The starting design is a nanobody modelled against a glutaredoxin family protein, which it meets with both its CDR loops and its framework.

Target sequence: MTLYGRPGCHLCDDARDIVRRIHAEVPFHLQDVDIESDDALHKRYLERIPVLVLDGEELYDFFVDEADLRARLSTAPNHYSPGLG

Starting nanobody: QVQLVESGGGLVQAGGSLRLSCAASGFTDPIYNMAWFRRAPGKEREFVAAIIWSGGPTYYADSVKGRFTISRDHAKNTVSLQMNSLRPEDTAVYYCAAKTRRSGGSSGPVRITYWGQGTRVTVSA

A model of the two together, with the target as the first chain:
């Protein structure tokens, strides 16, 4: 799970608080990325931060939908590849 | 065709109130959220407020927290923005936006954003 944001962003702080609250209860890898560190990230995300990406999919921008994220994380069988049939 | 139609803009004195509405029609995919953005002359578009369509959680920019309230009428596919304690810096064209999920379930990878034409709000000192 990757959260894209930057320092001084209040919406990013709100999103981070939600994600960390969930992380205290559910095991996942969390990476907090400052978009100012990379010109391509800056160009892609500046007007949309915070942006949350899970398993390569951009789930949310501007805010984190806590109920939706908890539901996605609780469906662990869907974390396996489609080839498991 | 997808349409978002804003209404309720106008001229108001500082300290006054306005209520914006946005009616959504023509959607074939489920609406995930609706939001308000604004663009002041010579400035970039900025986020104002959003509401999650199914569950109703709301989100606000810090500049409007405590003054603006976003709400929805799920039956009419309408979102409203109650703007209280208006200030001259709230002067902008206000845009309604809606995001949908792609058909194929809750985990769809791409969300399409639709925009309204905007409604002008002018707050005089």
């Amino acid at each position: 799970m990757t959260l894209y944001g930057r320092p001084g962003c209040h919406l990013c702080d709100d999103a981070r608080d939600i994600v960390r609250r969930i992380h205290a209860e559910v095991p996942f890898h969390l990476q907090d990325v400052d978009i100012e560190s990379d010109d391509a990230l800056h160009k892609r995300y500046l007007e949309r931060i915070p942006v949350l990406v899970l398993d390569g999919e951009e789930l949310y921008d501007f805010f984190v939908d806590e109920a939706d994220l908890r539901a996605r994380l609780s469906t662990a069988p869907n974390h396996y590849s489609p080839g498991l049939g | 065709q997808v349409q978002l139609v804003e209404s309720g803009g106008g001229l108001v004195q500082a300290g006054g109130s306005l209520r914006l509405s946005c009616a959504a029609s023509g959607f074939t995919d489920p609406i995930y959220n609706m939001a308000w953005f604004r663009r002041a002359p010579g400035k970039e578009r900025e986020f104002v407020a959003a509401i999650i369509w199914s569950g109703g959680p709301t989100y606000y920019a810090d500049s409007v927290k405590g003054r603006f309230t976003i709400s929805r009428d799920h039956a009419k596919n309408t979102v409203s923005l109650q703007m209280n304690s208006l200030r001259p810096e709230d002067t902008a064209v206000y845009y309604c936006a809606a995001k949908t999920r792609r058909s194929g379930g809750s985990s769809g990878p791409v969300r399409i954003t639709y925009w309204g034409q905007g409604t002008r709000v002018t707050v005089s000192a």

Residues are numbered sequentially along each chain, not by an antibody scheme. Every structure and every effect on binding described here comes from computation rather than experiment.

The nanobody sits over a target loop that carries F62 and F63. Binder F37 and F47 rest against the first ring, while A50, I52 and Y59 gather around the second. Nearby, binder K65, K99 and R101 form salt bridges with target D14, D61 and D68, respectively. This design is the first baseline, the running best against which each candidate is compared.

The binder replacement G108->R, in CDR3, appears detrimental to predicted binding. The glycine only grazes target E57, and with arginine the complex cannot be placed reliably. A long, charged side chain may be hard to accommodate here, even with an acid nearby.

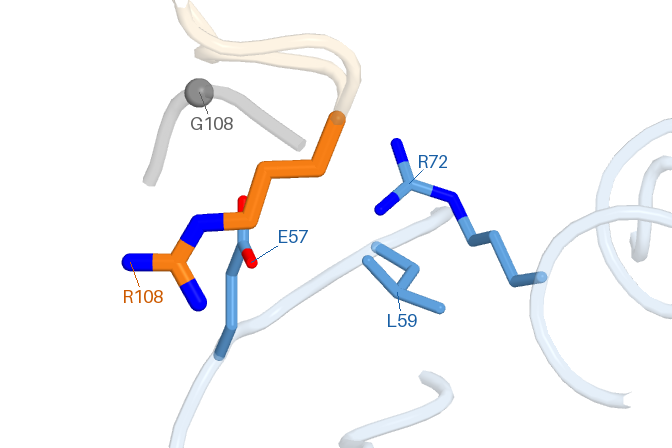
G108->R is overlaid on the baseline pose, with the old residue in gray, the new one in orange, and target E57, L59 and R72 in blue. In every panel, a dashed line is a polar contact in that particular model; only those that persist from model to model count as bonds in the text.

With P109->L, predicted binding stays where it was. Proline and leucine both make only glancing contact with target E57, so the new side chain adds nothing evident in this setting. The baseline keeps its proline.

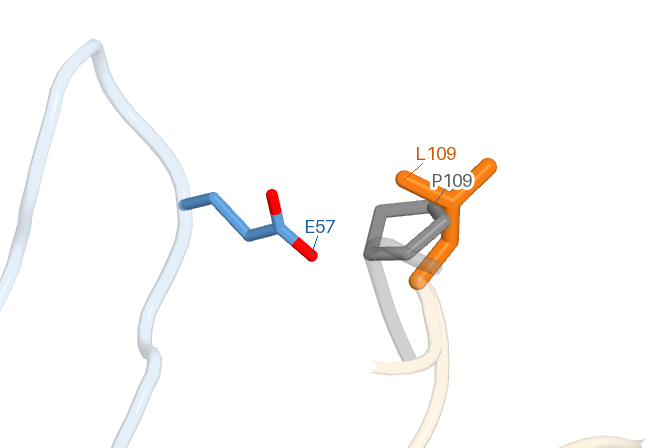
P109->L is shown beside target E57.

V110->S seems to hurt modelled binding. The valine has no stable contact with the target, and the serine candidate yields no dependable pose. The contacts do not explain the loss, though valine's branched side chain may help shape CDR3.

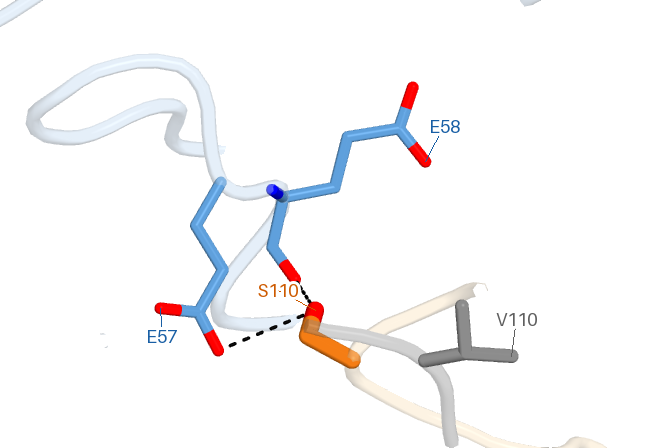
V110->S is shown with target E57 and E58.

R101->S appears harmful to predicted binding. This CDR3 arginine pairs with target D68, although it also lies near the positive charge of target R72. Serine can neither reach as far nor form a salt bridge, which may be why the candidate finds no convincing placement.

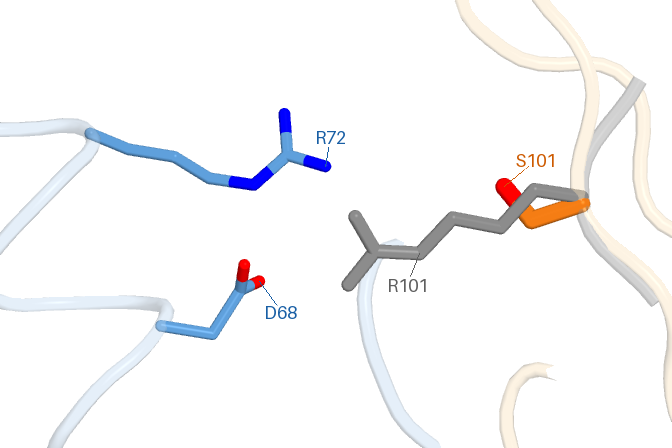
R101->S is overlaid on the baseline pose near target D68 and R72.

When it comes to S107->L, computed binding gets better. The serine has no lasting partner, whereas leucine lies against target A71, R72 and T75 and hydrogen-bonds to R72 through its backbone. The backbone of binder G108 also gains a hydrogen bond to R72. Meanwhile, binder R111 loses its bond to the backbone of target L59 but escapes the like charge of R72. The larger nonpolar side chain plausibly gives CDR3 a foothold in this pose, and the candidate becomes the baseline.

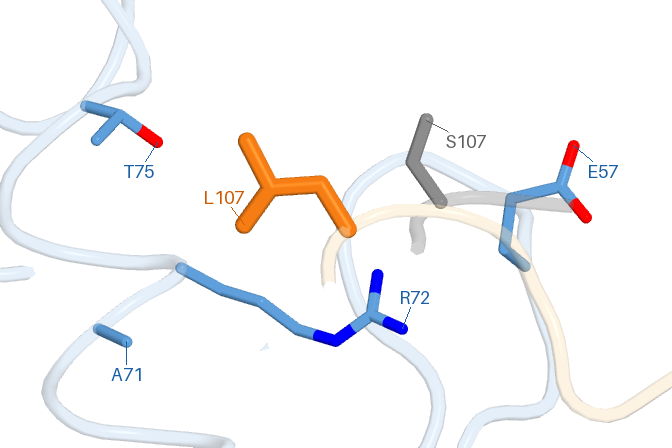
S107->L is shown with target E57, A71, R72 and T75.

Together, Y32->G and I52->V seem to hurt predicted binding badly. In the baseline, Y32 of CDR1 leans on target D65 and hydrogen-bonds to it, while I52 of CDR2 fits against target F63 and D65. Both replacements remove bulk beside the same target loop, and no reliable pose remains. The loss cannot be assigned to either one alone.

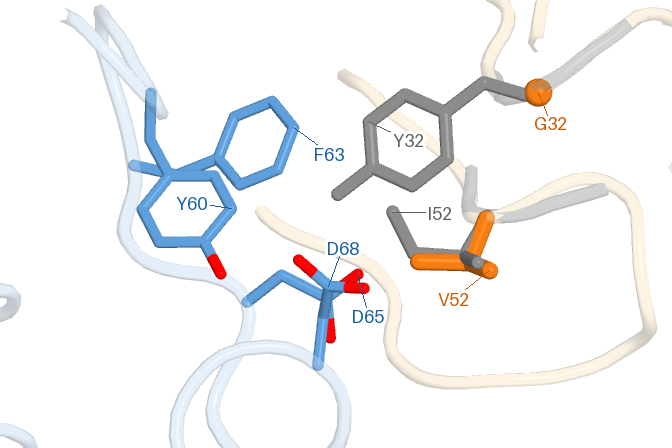
Y32->G and I52->V are overlaid on the baseline pose with target Y60, F63, D65 and D68.

N33->D, in CDR1, appears strongly detrimental to modelled binding. The asparagine merely brushes target F63, yet its similarly sized replacement leaves the complex without a trustworthy arrangement. Charge is the likely cause, since a carboxylate is poorly suited to a site beside an aromatic ring on an already acidic surface.

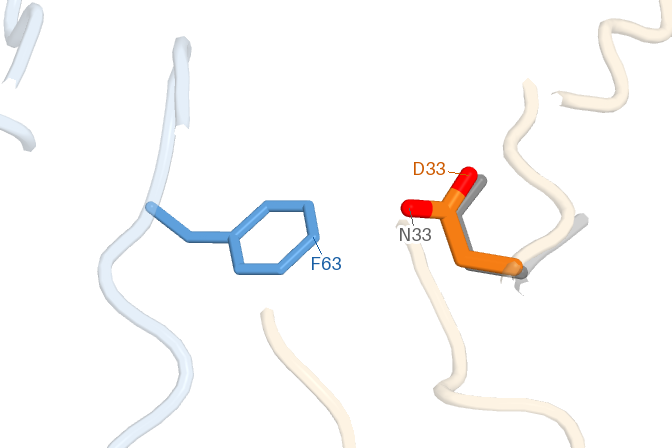
N33->D is overlaid on the baseline pose beside target F63.

With G108->S, computed binding is about unchanged. The glycine's backbone hydrogen bond to target R72 gives way to a light touch, and binder L107 loses its contacts with target R72 and T75. These losses cost surprisingly little, suggesting that the position can accept a small side chain. Glycine stays in the baseline.

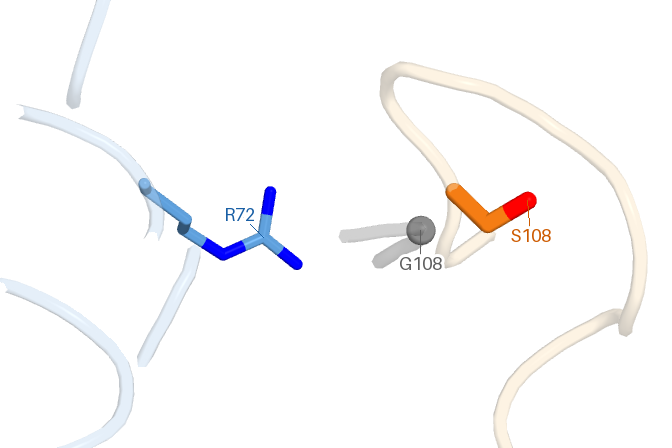
G108->S is shown next to target R72.

S106->R seems not to matter for predicted binding. The serine skims target D68 and R72, while the arginine skims A71 and forms no salt bridge. Binder L107 also loses its contact with target T75. The added charge evidently finds no useful partner, and it is not carried forward.

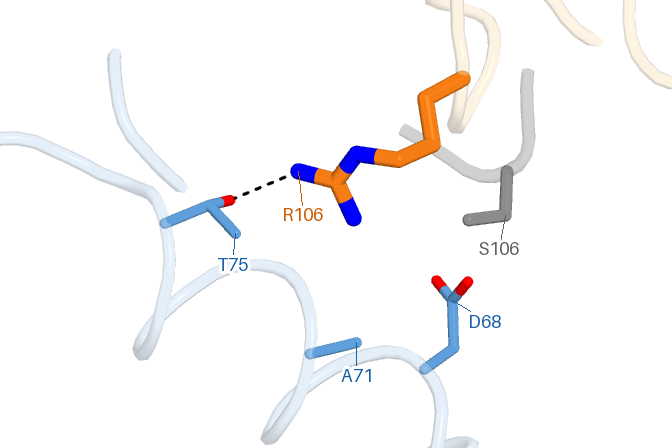
S106->R is shown with target D68, A71 and T75.

I52->N appears highly damaging to computed binding. Isoleucine presses against target F63 and D65, but with asparagine no credible pose emerges. The two side chains are not far apart in size, so the likely problem is a polar amide where the target's ring previously met hydrocarbon.

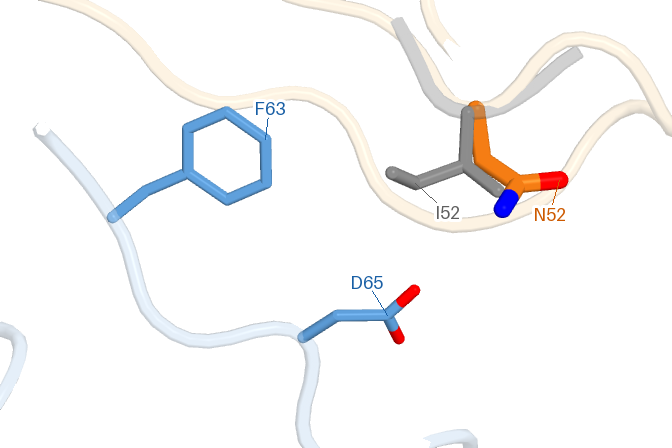
I52->N is overlaid on the baseline pose with target F63 and D65.

With G55->S, in CDR2, modelled binding gets better. Neither residue holds a lasting contact with the target, so the contacts offer no explanation. Serine allows fewer backbone conformations than glycine and might steady the loop. S55 joins L107 in the baseline.

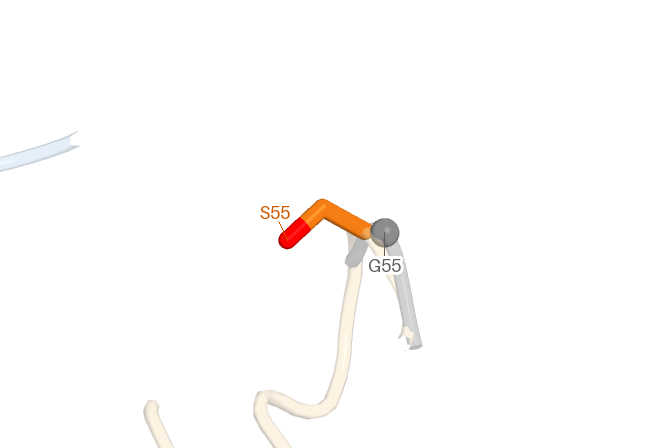
G55->S is shown, with no target residue near enough to draw.

Together, K99->E and P109->L seem to help predicted binding greatly. The lysine's salt bridge with target D61 disappears, and glutamate finds no regular partner. Where proline only grazed target E57, leucine hydrogen-bonds to it through its own backbone, and binder R111 gains a bond to the backbone of target E58. Binder R101 loses its salt bridge with target D68, while binder D62 loses both a hydrogen bond to target H10 and an unfavorable approach to target D14. CDR3 appears to settle differently along the target's strand. Leucine alone made no difference in an earlier baseline, but glutamate is not tested alone, so the credit belongs to the pair. Both enter the baseline.

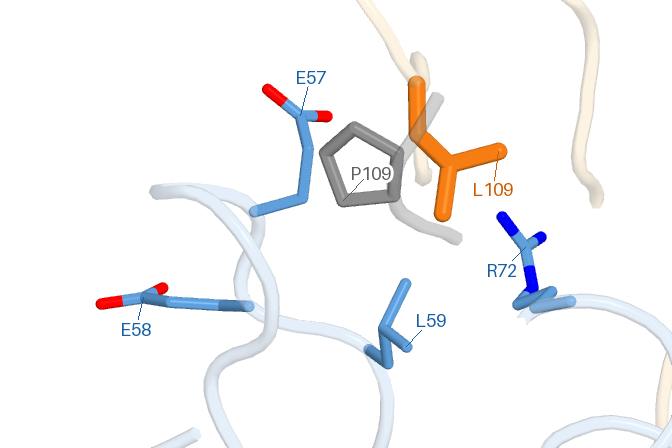
P109->L is shown with target E57, E58, L59 and R72.

L107->S appears inconsequential for computed binding. In the current baseline the leucine no longer stays in touch with the target, and neither does the restored serine. Its earlier benefit probably depended on the earlier arrangement of CDR3. The baseline retains leucine.

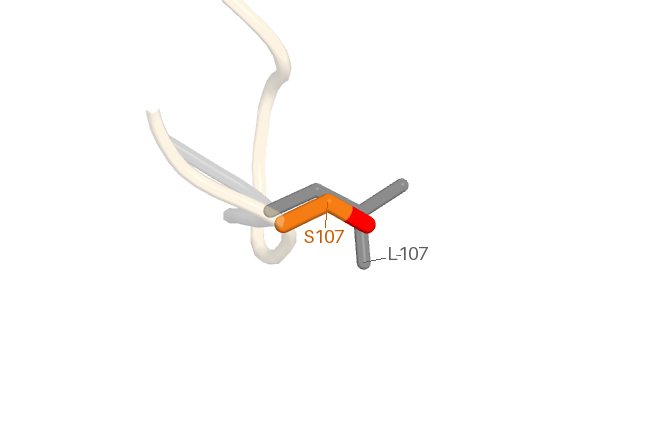
L107->S is shown, with no target residue close enough to include.

When it comes to L109->N, predicted binding gets much worse. Leucine hydrogen-bonds to target E57 through its backbone, while asparagine both bonds to E57 and lies against it. The contacts therefore do not account for the loss. Perhaps leucine better supports the loop's shape, or the amide pays more for shedding water than its bond returns.

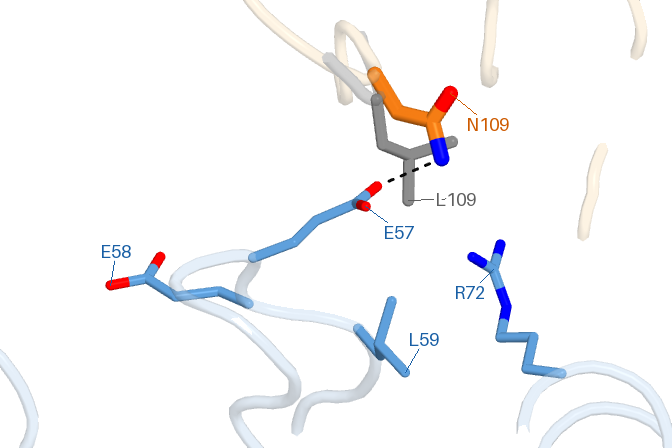
L109->N is shown with target E57, E58, L59 and R72.

R101->I seems to hurt modelled binding severely. The arginine, still near target R72, now hydrogen-bonds to the backbone of target L59. Isoleucine's shorter, nonpolar side chain cannot supply that bond, which may explain why this candidate has no dependable pose.

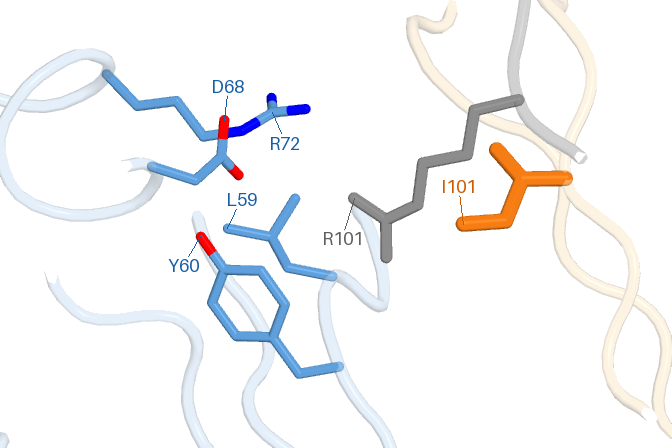
R101->I is overlaid on the baseline pose with target L59, Y60, D68 and R72.

The combination of I52->N and R101->V appears strongly detrimental to predicted binding. It removes the isoleucine that fits against target F63 and D65 along with the arginine that reaches the backbone of target L59, and the complex cannot be placed with confidence. The earlier result for I52->N suggests that it could suffice to cause the loss, so valine's share is unknown.

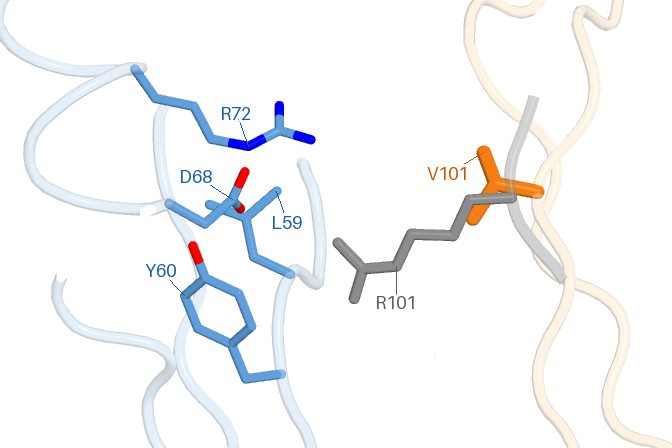
R101->V is overlaid on the baseline pose with target L59, Y60, D68 and R72.

With V110->T, computed binding stays where it was. Neither residue keeps in contact with the target. Threonine shares valine's branched shape and serine does not, which fits a role in shaping CDR3, although the two are tested in different baselines. Valine stays.

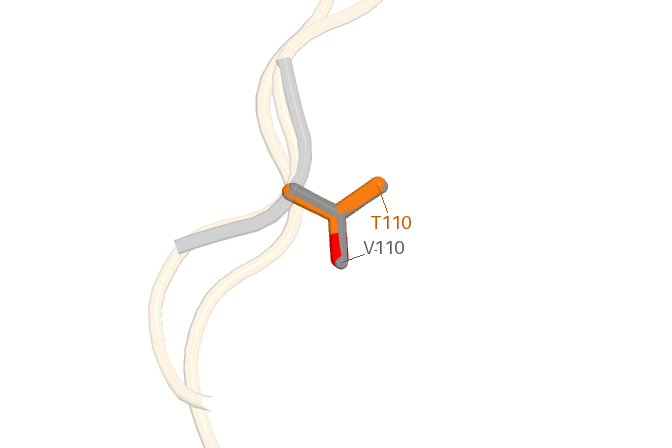
V110->T is shown, with no target residue near enough to appear.

The best design overall carries G55->S, K99->E, S107->L and P109->L. It is predicted to bind far better than the start, and its interface is modelled with moderate confidence.

Final nanobody: QVQLVESGGGLVQAGGSLRLSCAASGFTDPIYNMAWFRRAPGKEREFVAAIIWSSGPTYYADSVKGRFTISRDHAKNTVSLQMNSLRPEDTAVYYCAAETRRSGGSLGLVRITYWGQGTRVTVSA

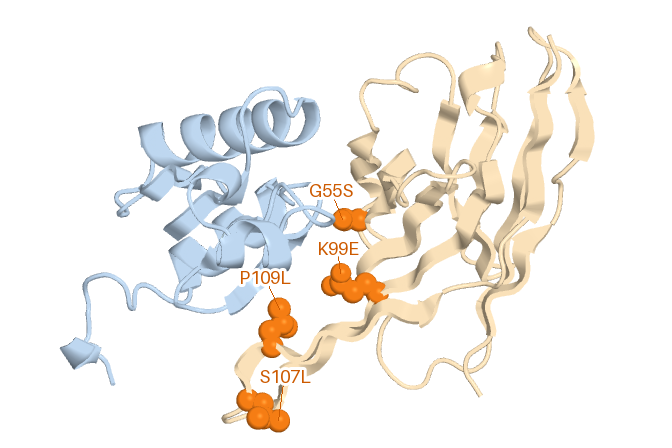
The final complex is shown with the target in pale blue, the binder in pale orange, and the side chains that differ from the start as orange spheres.

Against this target, the predictions favor a binder that surrounds target F62 and F63 with aromatic and nonpolar side chains, here F37, F47, A50, I52 and Y59. Of these, only I52 is varied, so the case for the others rests on their modelled contacts. Polar contacts border this core: binder Y32 bonds to target D65, binder Y59 to the backbone of target V64, and binder K65 pairs with target D14. Along the target strand from E57 to D61, the favored CDR3 has a long hydrogen-bond donor in R101, leucine at 109, and R111 reaching target E58 and D61. It also keeps a small residue at 108 and a branched one at 110. Serine is favored at binder position 55, as is glutamate at 99 in company with L109, while leucine at 107 seems to help only in a pose where it reaches the target.

The predictions disfavor a polar amide at binder position 52 or 109, a negative charge at 33, arginine at 108, serine at 110, trimming 32 and 52 together, and giving up the arginine at 101. Although the site is rich in acids, added positive charge brings no predicted gain at either position tried.